# Side-chain swaps in a minibinder for maleylacetoacetate isomerase

The target, maleylacetoacetate isomerase: MLNSMDSKPILYSYFRSSCSWRVRIALALKGIAYDQVPVNLLKDGGQQFSAEFKALNPMQQVPALKIDGITLSQSNLSILQRMGEKKMEWAQQCITSGFQALEQILQHTAGRYCVGDEVSMADLCLVPQVFNAERYKVDLSPYPTITRINKALLELEAFKASHPSRQPDTPAELRA

The starting minibinder, 74 residues long: SLNQKSAEILLKDFLGLQPKDLPKTIKDFAKIHFDALGLNKSDEEIDEIISQAKSDTDVVIFFTLHWIEVMEGN

The site is mostly helical. Its middle is hydrophobic, lined by the target's Ile95, Phe99, Leu102, Ile105 and Leu126, with Ser120 at one end and Arg22, Gln129 and Asn132 toward the other. The binder lays helix 4 along this surface, with helix 1 alongside.

All structures and outcomes here are computed predictions, and real binding may differ. Each mutant is compared with the baseline, the best design so far.

## 1. I49K

Q: Is I49K predicted to make a better or a worse binder?

A: A worse one, so the start remains the baseline. The binder's Ile49, in helix 3, only grazes the target's Met121, and the mutant has no reliable placement. So faint a contact doesn't explain the loss.

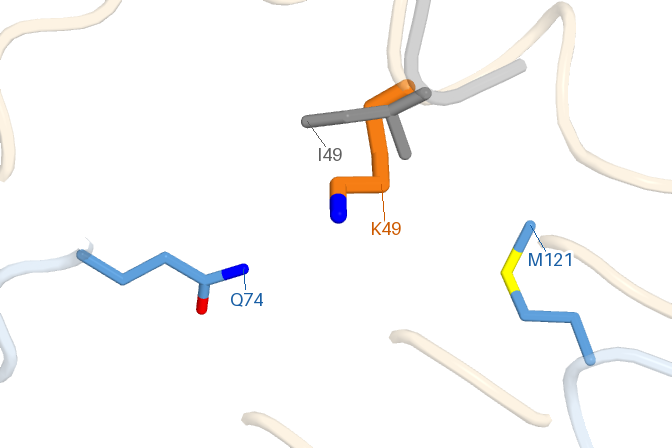
I49K near the target's Gln74 and Met121, with the old side chain gray, the new one orange and target residues blue. These views use one predicted model apiece and draw its polar contacts as dashes; some don't hold up in repeat predictions, and the text doesn't count them.

## 2. F14W and E72W

Q: In the model, do F14W and E72W tighten or loosen the complex?

A: They loosen it and are dropped. The binder's Phe14, in helix 1, rests on the target's Ser97. Its Glu72, in helix 4, touches the target's Ala91 and Ile95 and hydrogen-bonds to Gln129 and Asn132. Tryptophan may be too bulky, but the mutant's pose is uncertain and neither swap can be singled out.

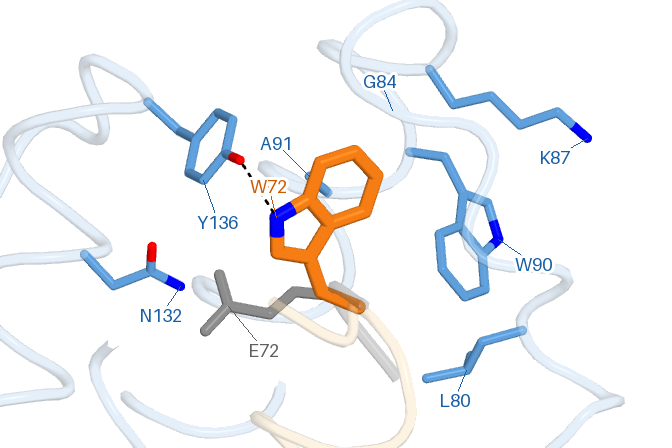
E72W among the target's Trp90, Ala91, Asn132 and Tyr136.

## 3. D58Y

Q: Is D58Y expected to enhance or reduce affinity?

A: It is expected to reduce it, so Asp58 stays. This helix 4 aspartate hydrogen-bonds to the target's Ser120 and the backbone of Met121 and Ala122. A small carboxylate suits the exposed amides at the start of a helix. Tyrosine probably can't fill that role, though its own contacts are unresolved.

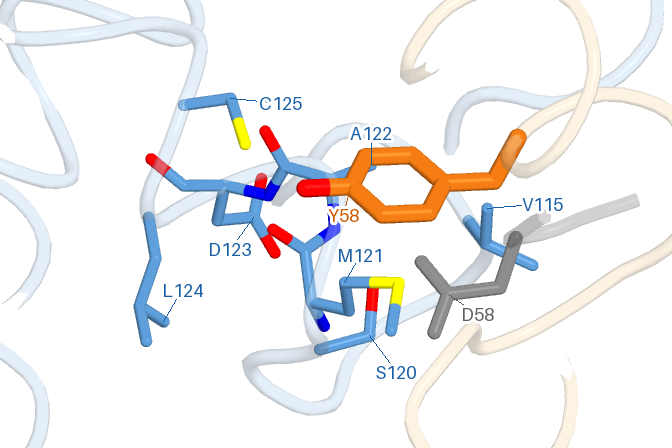
D58Y laid onto the earlier design's pose, beside the target's Ser120, Met121 and Ala122.

## 4. T64I

Q: Does T64I give a better or a worse predicted binder?

A: A better one, and the new baseline. In helix 4, Thr64 lies against the target's Leu102. Ile64 instead covers the target's Gly98, while the binder's Ile61 picks up Leu102. A nonpolar side chain plausibly suits the hollow over a glycine, outweighing lost contacts with the target's Ser97 and Thr109.

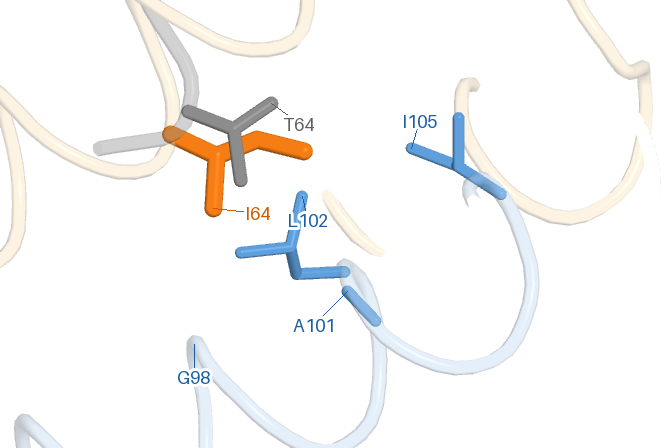
T64I facing the target's Gly98, Ala101, Leu102 and Ile105.

## 5. D58N and I61L

Q: Do D58N and I61L tighten or loosen the modelled complex?

A: They loosen it greatly, and neither is kept. In the baseline, Asp58 holds the target's Ser120 and nearby backbone, while Ile61, a turn along helix 4, nestles among the target's Leu102, Ile105 and Ala122. The model can't place the mutant with confidence. Losing the charge, moving the side chain's branch point, or both could be responsible.

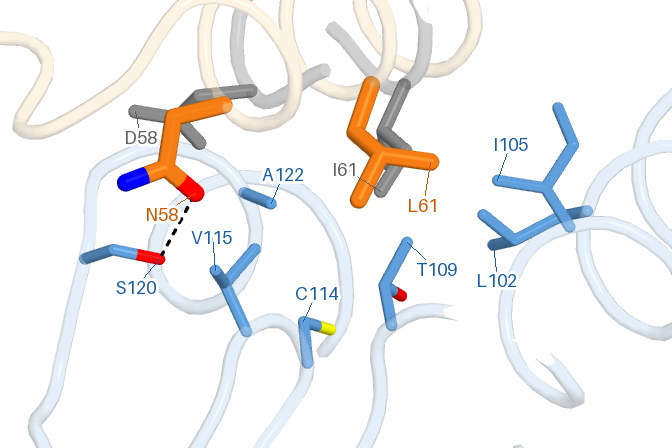
I61L and D58N near the target's Leu102, Ile105, Ser120 and Ala122.

## 6. I68M and M71V

Q: Should we expect I68M and M71V to raise or lower affinity?

A: Predicted affinity falls, so the baseline stands. In helix 4, Ile68 fits against the target's Ile95, Gly98, Phe99 and Gln129. The binder's Met71 meets the target's Trp90 and Cys94, with a backbone hydrogen bond to Trp90. No dependable pose emerges for the mutant; flexible methionine may fit less snugly, or valine may fall short.

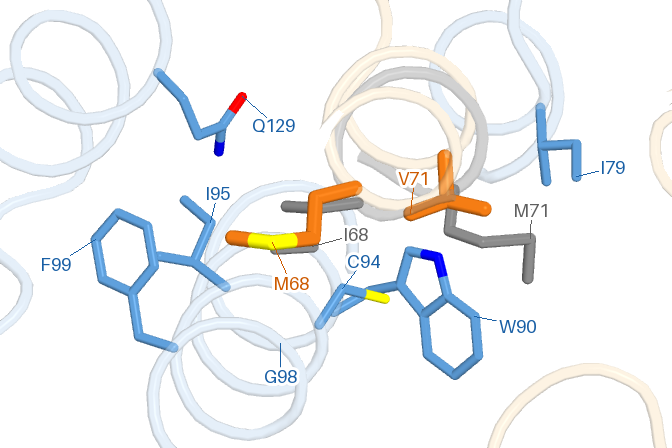
I68M and M71V by the target's Trp90, Cys94, Ile95 and Phe99.

## 7. I49T

Q: Is the binder predicted to be better or worse with I49T?

A: Neither; it stays comparable, and Ile49 is retained. Threonine, like isoleucine, only brushes the target's Met121. New contacts from the binder's Ile9 and Phe14 to the target's Ile105 and Ser97 bring no clear benefit. This position seems to accept a small neutral residue more readily than a long, charged lysine.

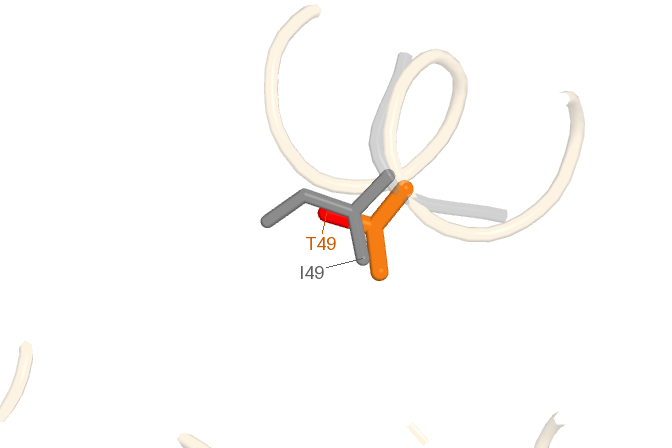
I49T, with no target residue close enough to be drawn.

## 8. K54V and L65E

Q: Is the computed complex tighter or looser with K54V and L65E?

A: Far looser, so both are discarded. The binder's loop residue Lys54 forms a salt bridge with the target's Glu118, which valine cannot do. Its Leu65, in helix 4, sits among the target's Leu102, Cys125, Leu126 and Gln129. Burying a charge there is probably costly, but the swaps come together and their pose is unreliable.

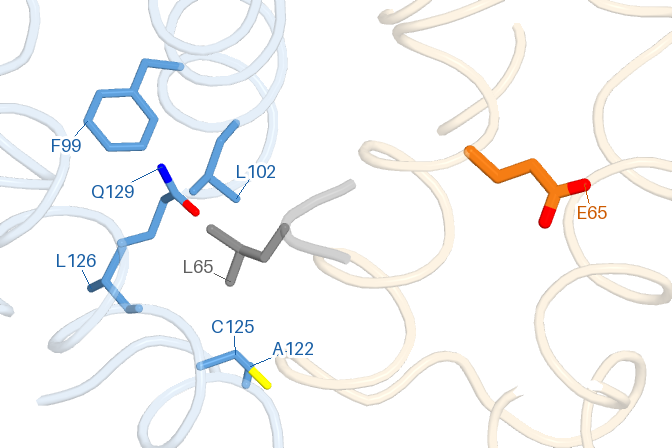
L65E laid onto the earlier design's pose, among the target's Leu102, Cys125, Leu126 and Gln129.

## 9. I68T

Q: Is I68T expected to be affinity-enhancing or affinity-reducing?

A: Expected to be strongly reducing, so Ile68 stays. Threonine keeps isoleucine's branching but is shorter and polar. Although the mutant's position is uncertain, this lone swap suggests that the target's patch around Ile95, Gly98 and Phe99 needs hydrophobic bulk.

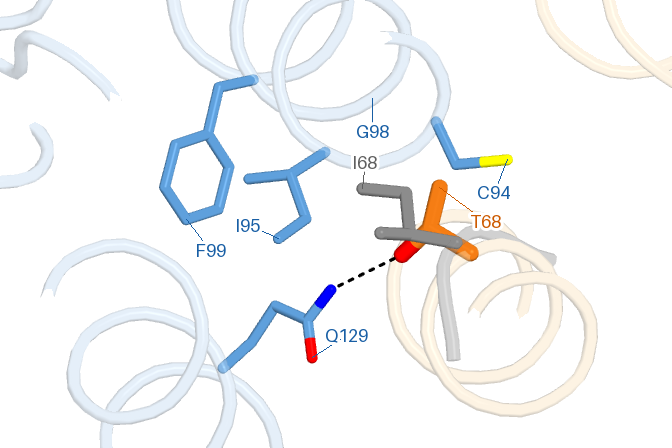
I68T opposite the target's Ile95, Gly98, Phe99 and Gln129.

## 10. E72T

Q: Does the model make E72T a better or a worse binder?

A: A far better one, and it becomes the baseline. Before the swap, Glu72 touches the target's Ala91 and hydrogen-bonds to Gln129. Thr72 keeps Ala91, adds Ile95 and bonds to the target's Asn132 instead. A compact residue with both a methyl and a hydroxyl seems suited to this border between greasy and polar surface.

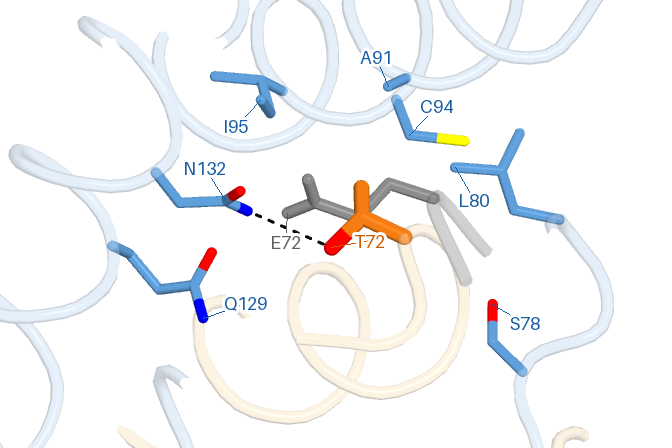
E72T beside the target's Ala91, Ile95, Gln129 and Asn132.

## 11. V70T and T72L

Q: In the model, do V70T and T72L tighten or loosen the complex?

A: They loosen it, so the baseline holds. In helix 4, Val70 has no lasting contact, and Thr70 only skims the target's Leu77 and Ser78. The binder's Leu72 reaches the target's Leu80 and makes a backbone hydrogen bond to Ser78, but loses the bond to Asn132. Leucine may be too large or too nonpolar here, though V70T could share the blame.

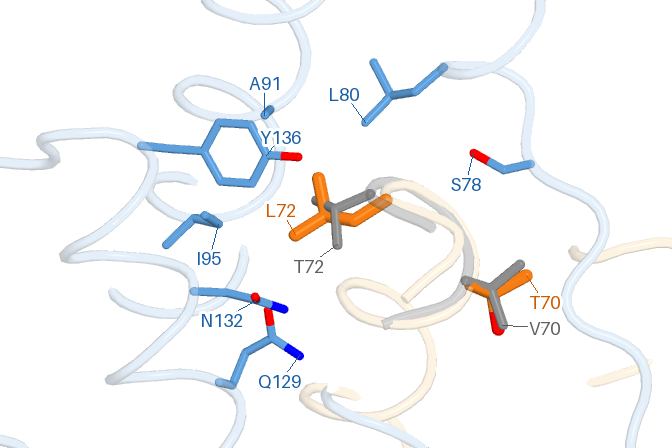
T72L and V70T near the target's Ser78, Leu80, Ala91 and Asn132.

## 12. F29L and T57D

Q: Are F29L and T57D expected to enhance or reduce affinity?

A: They are expected to enhance it greatly, and both join the baseline. Position 29, in helix 2, makes no sustained contact either way, and Asp57 in helix 4 touches the target's Thr109 as Thr57 does. The binder's Ile64 gains the target's Ala101, while its Met71 loses the target's Cys94. These modest shifts don't explain so large a gain.

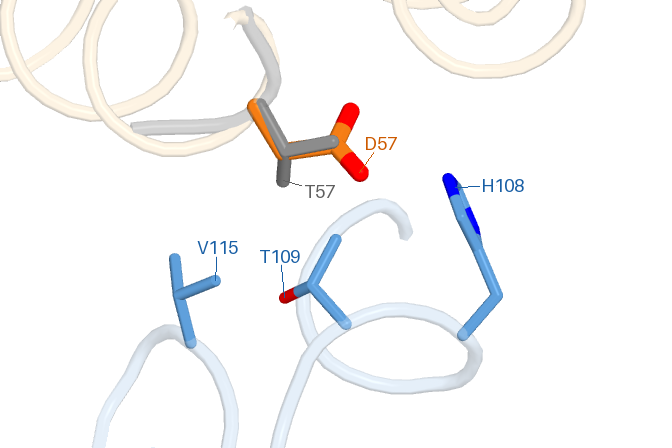
T57D near the target's His108, Thr109 and Val115, with the old binder laid onto the new pose.

## 13. F14V and E69L

Q: Do F14V and E69L make a better or a worse predicted binder?

A: A better one, and both are carried forward. In helix 4, Glu69 starts out salt-bridged to the target's Arg22, but in this baseline merely grazes Gln129. Leu69 lies against the target's Cys19 and Arg22, perhaps using arginine's hydrocarbon stem. The binder's Phe14 covers the target's Ser97, Gly98 and Ala101, whereas Val14 hardly reaches Ala101. Either swap could drive the gain.

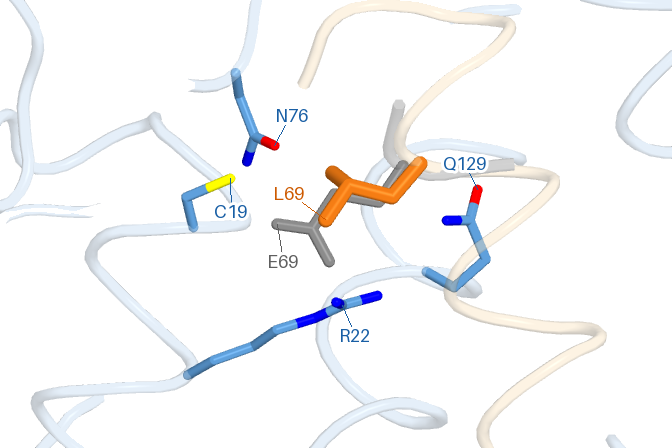
E69L by the target's Cys19, Arg22 and Gln129, with the old binder laid onto the new pose.

## 14. M71Q

Q: Does M71Q tighten or loosen the modelled complex?

A: Neither; it is about the same, and Met71 stays. Glutamine keeps the target's Cys94 but gives up Trp90, backbone hydrogen bond included. The binder may compensate as its Thr72 regains the target's Ile95 and its Asn74 hydrogen-bonds to the target's Tyr136.

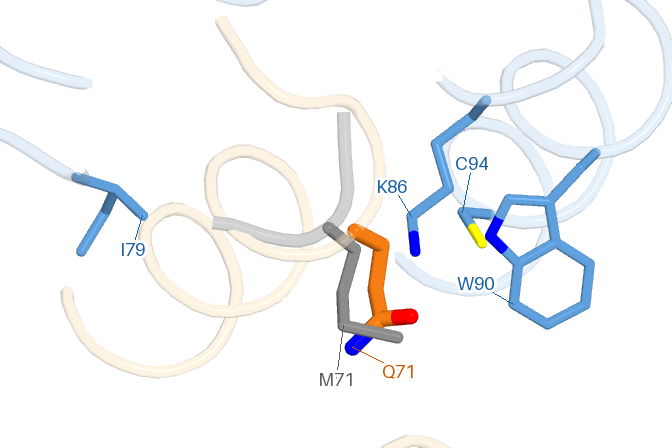
M71Q next to the target's Trp90 and Cys94.

## 15. I9H

Q: Is I9H expected to raise or lower affinity?

A: It is expected to do neither, so the baseline is unchanged. In helix 1, Ile9 touches the target's Ala101, Gln104 and Ile105. Histidine keeps the latter two, while the binder's Ile61 loses the target's Thr109. This flank apparently tolerates a more polar side chain.

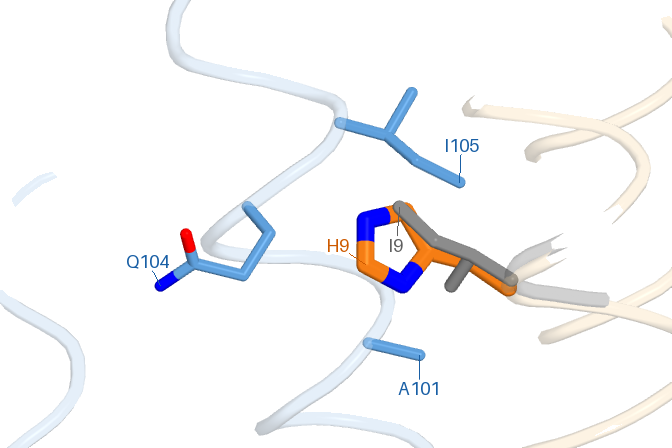
I9H alongside the target's Ala101, Gln104 and Ile105.

## What this target wants

The best design overall: SLNQKSAEILLKDVLGLQPKDLPKTIKDLAKIHFDALGLNKSDEEIDEIISQAKSDDDVVIFFILHWILVMTGN

It carries F14V, F29L, T57D, T64I, E69L and E72T. It is predicted to bind far better than the start, with a confidently modelled interface.

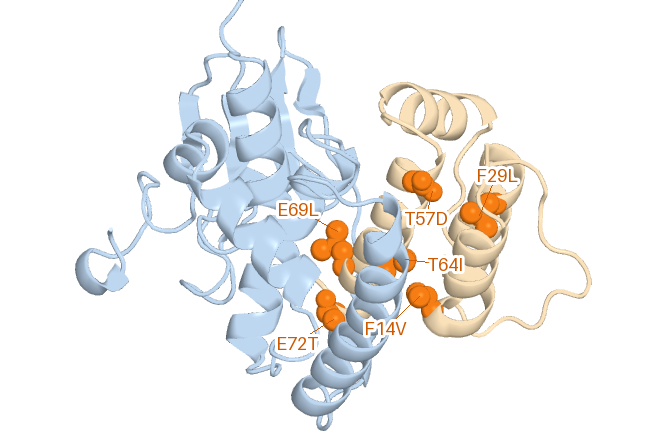
The final complex, with the target pale blue, the binder pale orange and side chains that differ from the start as orange spheres.

The predictions favor a hydrophobic face on binder helix 4, built from Ile61, Phe62, Ile64, Leu65 and Ile68. Single swaps support isoleucine over threonine at both 64 and 68. At one end, they favor Asp58 against the target's Ser120 and neighboring backbone. At the other, they favor a compact Thr72, whose hydrogen bond to the target's Asn132 is absent from the final model, so size may matter more.

The binder's Leu29 with Asp57, and Val14 with Leu69, are supported only as pairs, while positions 9 and 71 accept some polarity. The predictions argue against lysine at 49, tyrosine at 58 and threonine at 68 and, on weaker evidence from paired swaps, against a charge at 65 or bulk at 72.